Engineer: The target is a bacterial DNA repair protein: MKKEMIKNNVTKIHEVGIVYKRKLFDEMITIKSSRDIDTFLRKTIDLEIVDLKEVFWVILLNNSHKILGLSEIGVGDAKGVIVNTIEIFQLAIKTNATSIVICHNHPSGKLVASRQDKSITQKIKQAAELFSIKLLDHIIITSEHYYSFSDDMIL

The starting minibinder is: SPEIDVEVEVTVEIDPDLDEAELKHIKQLVILEVYIELVREADRLRLDVFFESVEIKLDKSGGKATLTFTFRARVEPDEDARRRRR

The two are predicted to dock like this:
Amino acid sequence: MKKEMIKNNVTKIHEVGIVYKRKLFDEMITIKSSRDIDTFLRKTIDLEIVDLKEVFWVILLNNSHKILGLSEIGVGDAKGVIVNTIEIFQLAIKTNATSIVICHNHPSGKLVASRQDKSITQKIKQAAELFSIKLLDHIIITSEHYYSFSDDMIL
Amino acid sequence: SPEIDVEVEVTVEIDPDLDEAELKHIKQLVILEVYIELVREADRLRLDVFFESVEIKLDKSGGKATLTFTFRARVEPDEDARRRRR
Repeated sequence: MKKEMIKNNVTKIHEVGIVYKRKLFDEMITIKSSRDIDTFLRKTIDLEIVDLKEVFWVILLNNSHKILGLSEIGVGDAKGVIVNTIEIFQLAIKTNATSIVICHNHPSGKLVASRQDKSITQKIKQAAELFSIKLLDHIIITSEHYYSFSDDMIL
Repeated sequence: SPEIDVEVEVTVEIDPDLDEAELKHIKQLVILEVYIELVREADRLRLDVFFESVEIKLDKSGGKATLTFTFRARVEPDEDARRRRR
């Protein structure tokens, strides 16, 4: 355990500096698959809103695909959401992100990407390339399941 | 609706004394500045815009950077206008 390692070794206090750096890297969440994104979202967002209103998020990632942050970039009603695409790239530059994931929920429970979902995905993907930022996935969630554009080969 | 190909060229002044890290960051900031203006103009005109590329040419002796944005534009479909903004 981290506490045990830190507390018990005076000689290893010089090594604790190194161990802290490795533990900090190990404590950051690395995205390896769409399931990792879904797990992170469900641990982080307010799950009570998933059935109430559509919300859009961006996840900001570094070169190692470690999560730098999560931000809401759009909030709407049960019919849809207005997405602030400018904010995505403001945040990405501020955090020095090199990759992003976009996410939103469907209050209806439907796990199908709408025409509008596909359109905004393409717009964000192409805009990200201007900044040398990669859109890794678009995740749609419902209360119980998720859909990944990347897994469906439509990203 | 028909799509048109659009090219926009912008020239900006840059500090000729920037180091490599500063230059990389300035490139992103300049692209962002132009991107914001293009997105706002597209929204005002109700255009659907799909960015394709940006080319950056540096004139170090002149302290200038020229950015050329290429994108496709079309009239925003009514359904998308109700559900999505730029």

Analyst: Every structure and binding outcome here is computed, and none is measured.

Engineer: What does R86E do at the binder's C-terminus?

Analyst: Predicted affinity is essentially unchanged, so the start remains the working design. Arg86 only grazes the target's Val83, and glutamate finds no lasting partner. The binder's Arg85 also leaves the target's Ile82, suggesting these tail contacts matter little.

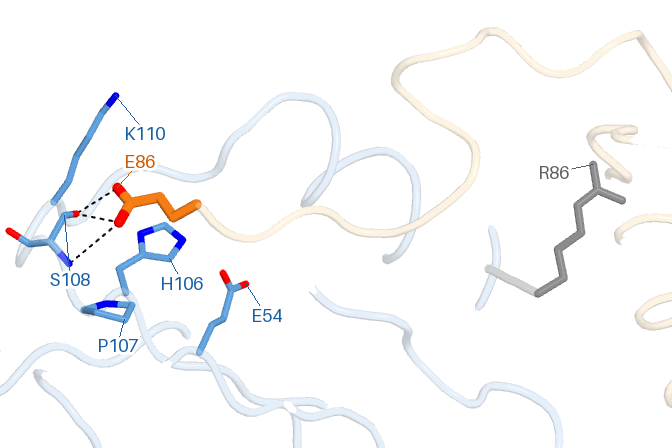
R86E, with the old side chain gray, the new orange and target residues blue, including Glu54, His106 and Lys110. The close-ups each come from a single predicted structure, whose polar contacts are dashed; some don't hold up in repeat predictions, and the text doesn't count them.

Engineer: And F51W, in the binder's second strand?

Analyst: It is predicted to bind more tightly and becomes the working design. Phe51 rests on the target's Leu130, while tryptophan also reaches Ala127. The larger ring probably covers this nonpolar helical surface better, although the pose shifts and the binder's Phe50 loses the target's Gln126.

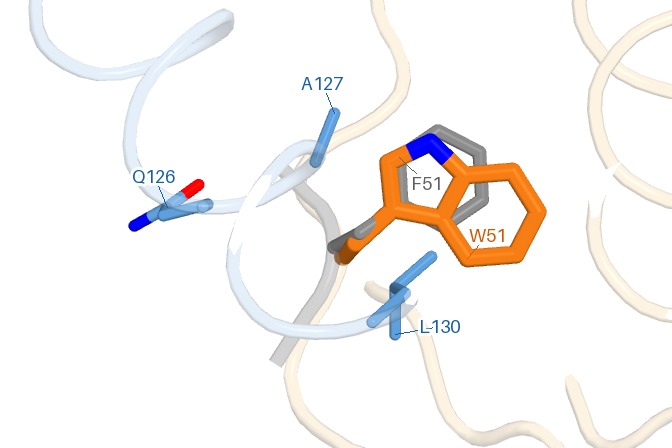
F51W with target residues Gln126, Ala127 and Leu130.

Engineer: What about I31T, in the first helix?

Analyst: The candidate scores below the working design. Threonine still touches the target's Leu130 and Phe131, but its smaller, polar side chain likely suits them less well. The binder's Gln28 loses its hydrogen bond to the Phe131 backbone, while Trp51 gains a backbone hydrogen bond to the target's Gln126.

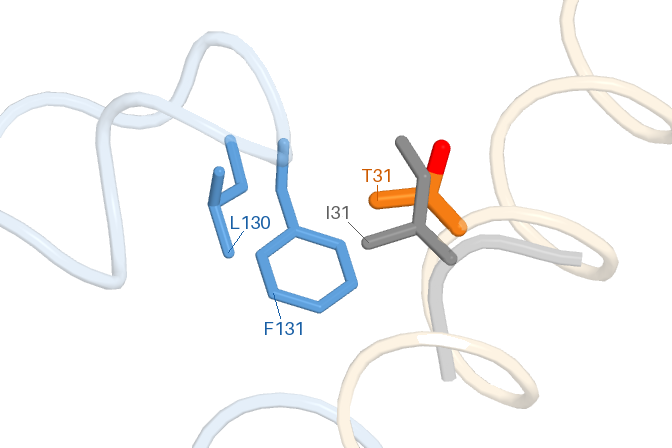
I31T with target residues Leu130 and Phe131.

Engineer: How does V39L+R40L+D48W+W51P fare, across that helix and the second strand?

Analyst: Predicted affinity falls sharply. Leu39 keeps valine's contact with the target's Ile86, while Leu40 loses arginine's faint one. Trp48 lies against the target's Lys123 without aspartate's salt bridge, and Pro51 keeps Leu130 but gives up Ala127. Proline may also disrupt the strand, though no single cause is isolated.

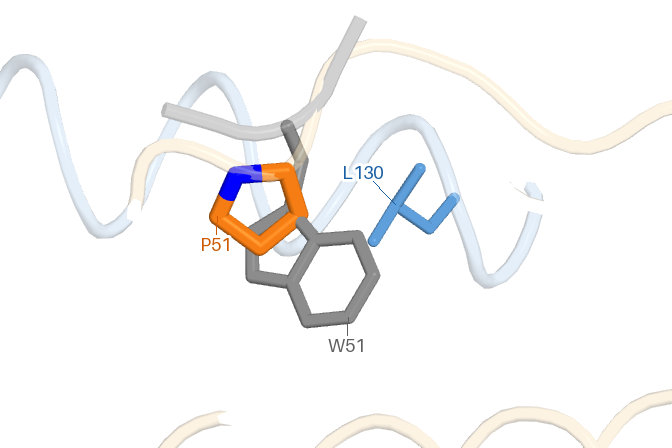
W51P with the target's Leu130.

Engineer: Next is Q28L+L32N+R40A+R85A, in the first helix and tail.

Analyst: The modelled interface deteriorates badly. Leu28 touches the target's Phe131, but cannot make glutamine's hydrogen bond and leaves Ile93. Asn32 loses leucine's contacts with the target's Phe89 and Gln90, putting a polar group on a largely nonpolar patch. Both arginines were marginal, so the changes at 28 and 32 are likelier causes.

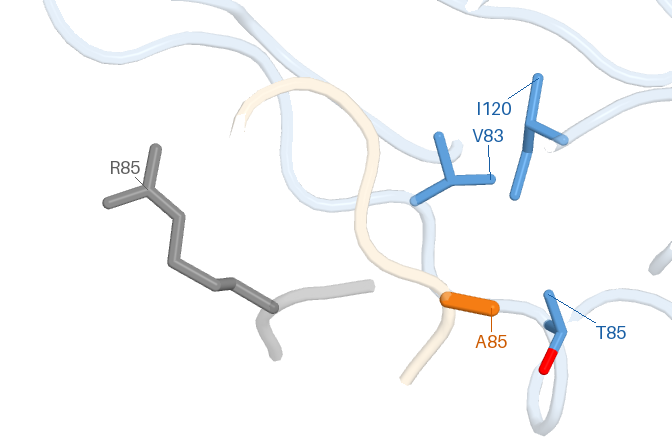
R85A with target residues Val83, Thr85 and Ile120.

Engineer: What happens with I31F+Y35W+D48Q+R83H?

Analyst: It is predicted to bind much more weakly. On the binder's helix, Phe31 loses the target's Leu130, and Trp35 loses Thr85 and Phe89. Neutral Gln48 drops the salt bridge, and His83 loses the tail's light contacts. The binder's Trp51 also leaves Ala127 and Leu130, so the bulkier helix residues may be pushing the surfaces apart.

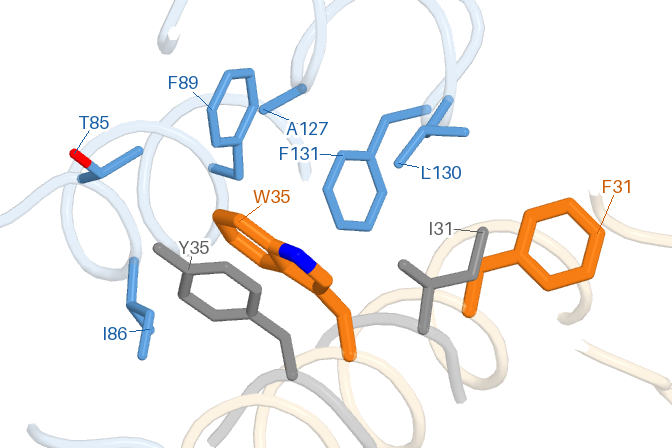
Y35W and I31F with target residues Thr85, Ile86, Phe89, Ala127, Leu130 and Phe131.

Engineer: And D48E+F50N+T70V+R86Q, in the strands and tail?

Analyst: This scores below the working design. Glu48 and Asn50 both lose the target's Lys123, and the binder's Trp51 slips off Ala127. Position 70 has no steady target contact either way, and Gln86 only brushes the surface. Keeping the negative charge at 48 does not preserve the salt bridge here.

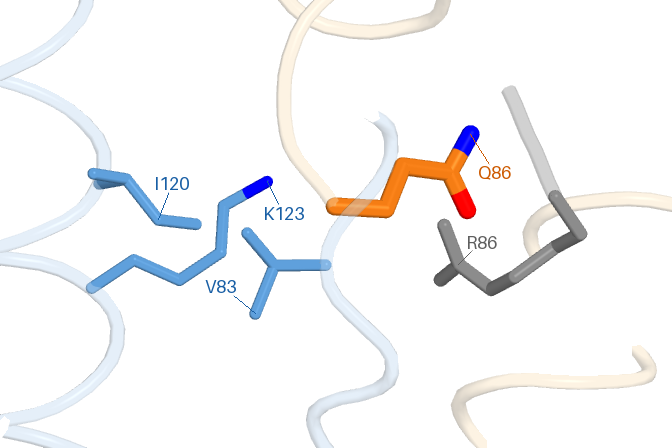
R86Q with target residues Val83, Ile120 and Lys123.

Engineer: What does D80E do in the C-terminal loop?

Analyst: Predicted affinity holds about level, and the working design stays. Aspartate skims the target's Arg115 and Gln116, and glutamate skims only Gln116. Such a peripheral site seems indifferent to the extra length.

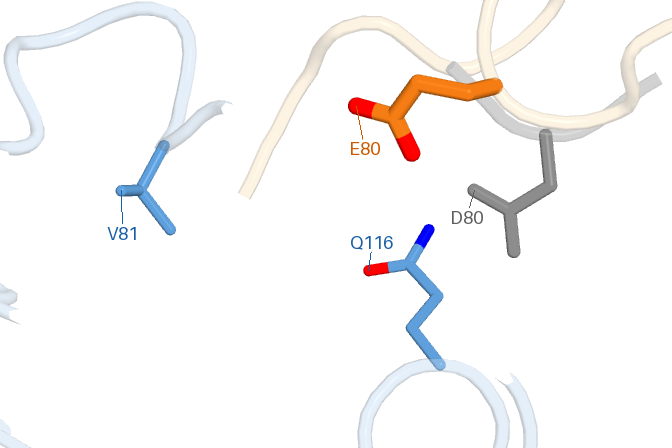
D80E with target residues Val81 and Gln116.

Engineer: How about D48E+D80P+R83K+R86H?

Analyst: The modelled interface deteriorates. The tail positions lose only glancing contacts, but Glu48 again misses the target's Lys123, and the binder's Trp51 again loses Ala127. Aspartate's shorter reach may position the charge better, though the accompanying mutations leave that uncertain.

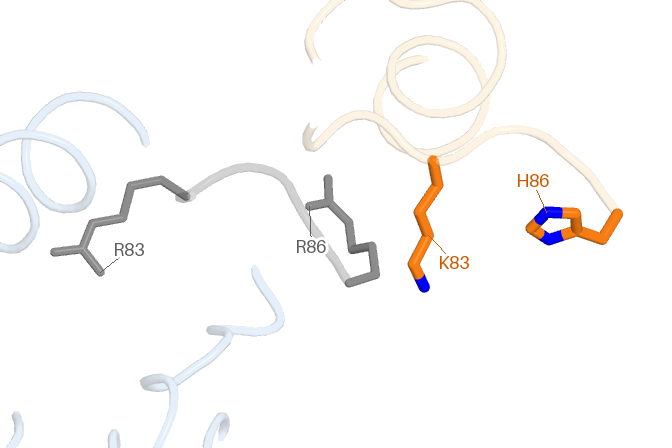
R86H and R83K, with no target residue near enough to draw.

Engineer: What about L32M, in the first helix?

Analyst: It is predicted to bind more weakly. Methionine keeps leucine's contacts with the target's Phe89, Gln90, Ile93 and Phe131, and adds Ile86. However, the pose shifts and the binder's Gln28 loses its hydrogen bond. Branched, less flexible leucine may seat the helix more precisely.

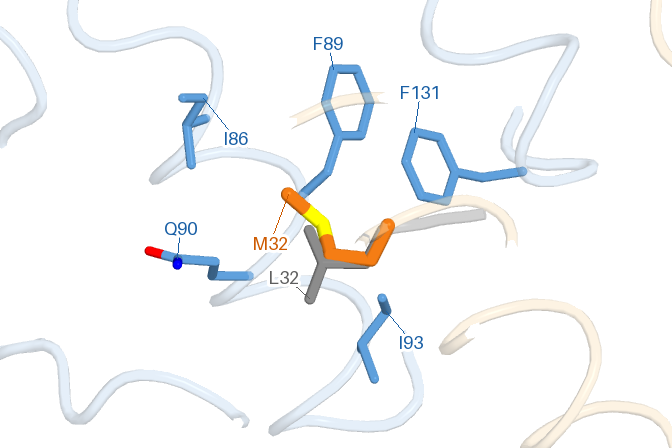
L32M with target residues Ile86, Phe89, Gln90, Ile93 and Phe131.

Engineer: Where does L29W+I31V+Y35L+D48E land?

Analyst: It scores far below the working design and adopts a different pose. Trp29 meets the target's Val10, where leucine grazed Ile93. Val31 loses Leu130, Leu35 abandons Thr85, Ile86, Phe89 and Ala127, and Glu48 lacks the salt bridge. Shrinking the binder's residues 31 and 35 plausibly weakens the helix's anchoring.

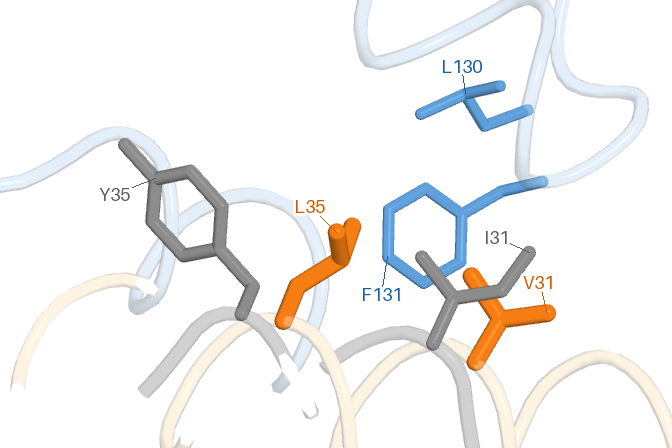
Y35L and I31V with target residues Leu130 and Phe131.

Engineer: And Q28N+L32N+D48Y+R85Q?

Analyst: Predicted affinity falls steeply, and the binder cannot be placed reliably, so its new contacts are unknown. The mutations shorten the hydrogen-bonding Gln28, make Leu32 polar and remove Asp48's charge, any of which could contribute. Arg85 had only faint contacts to lose.

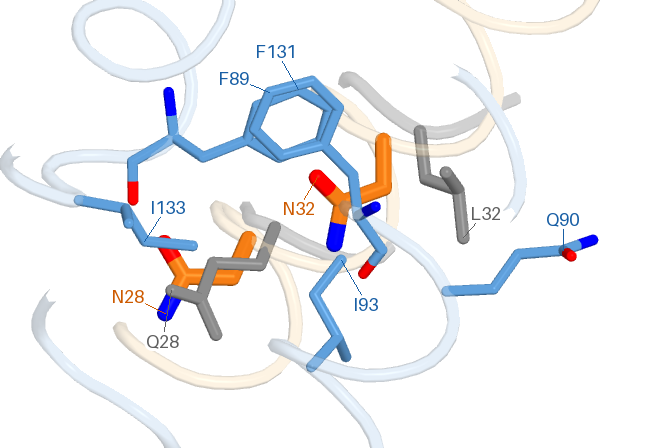
L32N and Q28N laid onto the earlier pose, with target residues Phe89, Gln90, Ile93, Phe131 and Ile133.

Engineer: What comes of Y35F+I36T+A42Y+F50N?

Analyst: The modelled interface deteriorates greatly, with the binder in another pose. Phe35 retains only the target's Ile86, which Thr36 now merely brushes. Tyr42, like alanine, makes no steady contact, and Asn50 loses the target's Lys123. Polar replacements at 36 and 50 may remove useful packing, but the effects cannot be separated.

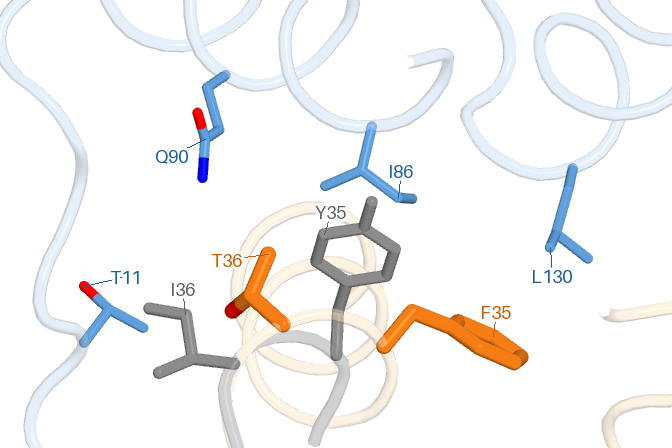
Y35F and I36T with target residues Thr11, Ile86, Gln90 and Leu130.

Engineer: And D15P+Y35F+E37A+L47M?

Analyst: Predicted affinity rises, and this becomes the working design. Phe35 loses tyrosine's hydrogen bond to the target's Thr85 but still nestles against Thr85, Ile86, Phe89, Ala127 and Phe131. The hydroxyl thus looks dispensable, and Y35F alone is unlikely to explain the previous result. The binder's loop position 15, helix position 37 and strand position 47 have no steady target contacts before or after. The contacts do not explain the gain, and no individual mutation can be credited.

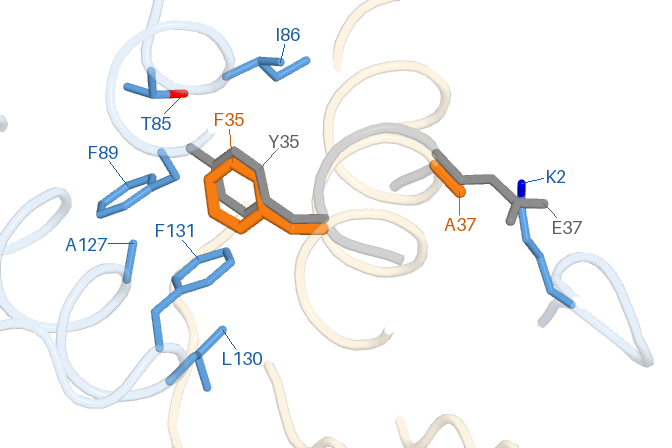
Y35F and E37A with target residues including Thr85, Ile86, Phe89, Ala127 and Phe131.

Engineer: What does I31L do in that background?

Analyst: It is predicted to bind far more weakly. Leucine keeps the target's Phe131 but loses Leu130. The binder's Gln28 loses its hydrogen bond, and Phe35 leaves the target's Thr85. Leucine matches isoleucine in size, so the branching pattern appears to matter.

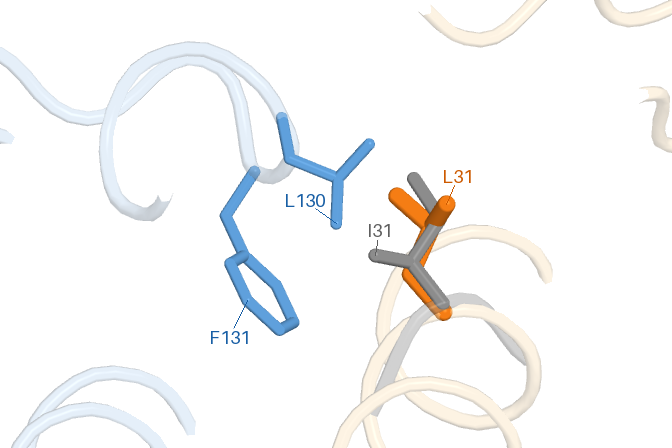
I31L with target residues Leu130 and Phe131.

Engineer: How about E20P, near the start of the first helix?

Analyst: It scores about level with the working design and is not carried forward. Neither residue steadily touches the target, and proline is often tolerated in a helix's first turn.

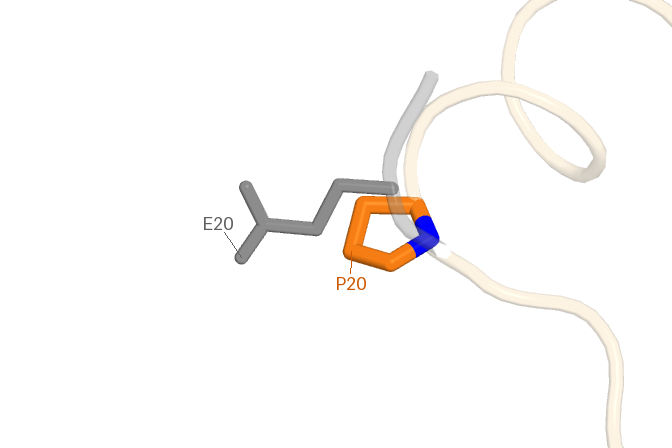
E20P, with no target residue within drawing range.

Engineer: And I31Y?

Analyst: Predicted affinity falls a long way. Tyrosine keeps the target's Phe131 but loses Leu130, while the binder's Gln28 hydrogen bond and Phe35's contact with Thr85 disappear again. New contacts from the binder's Asp48, Phe50 and Phe71 do not compensate. The ring probably fits this spot poorly.

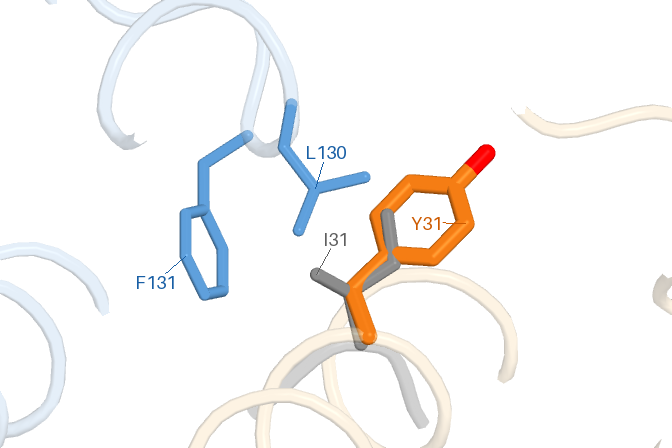
I31Y with target residues Leu130 and Phe131.

Engineer: Which design is best overall?

Analyst: The one carrying D15P+Y35F+E37A+L47M+F51W, which scores above the start and has a confidently modelled interface: SPEIDVEVEVTVEIPPDLDEAELKHIKQLVILEVFIALVREADRLRMDVFWESVEIKLDKSGGKATLTFTFRARVEPDEDARRRRR

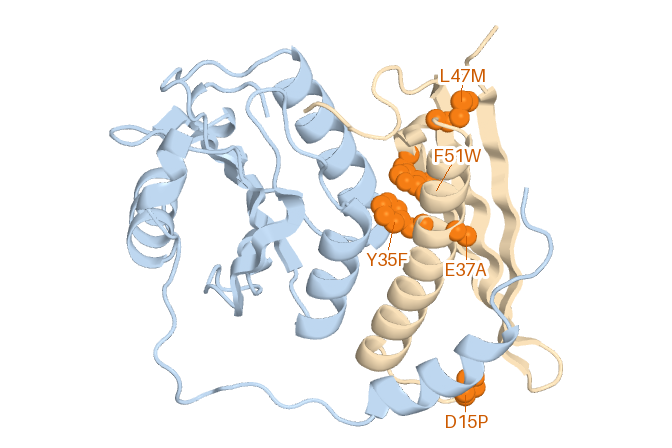
The final complex, with the target pale blue, the binder pale orange and side chains that differ from the start as orange spheres.

Engineer: So what does this target want from a binder?

Analyst: The predictions favor nonpolar side chains closely fitted to the target's Ile86, Phe89, Ile93, Ala127, Leu130 and Phe131. On the binder's helix, that means Ile31, Leu32 and a phenylalanine or tyrosine ring at 35, with Ile36 and Val39 covering Ile86. From the binder's strand, Trp51 spans Ala127 and Leu130, with Val54 alongside. At the edges, the binder's Gln28 hydrogen-bonds to the Phe131 backbone, while Asp48 pairs with Lys123 and Phe50 lies against it.

They argue against replacing Ile31, even with leucine, and against methionine at 32. Polar residues at 32, 36 or 50 and replacements for Asp48 also look unfavorable, though that evidence comes only from combined mutations. Single changes in the tail make little predicted difference.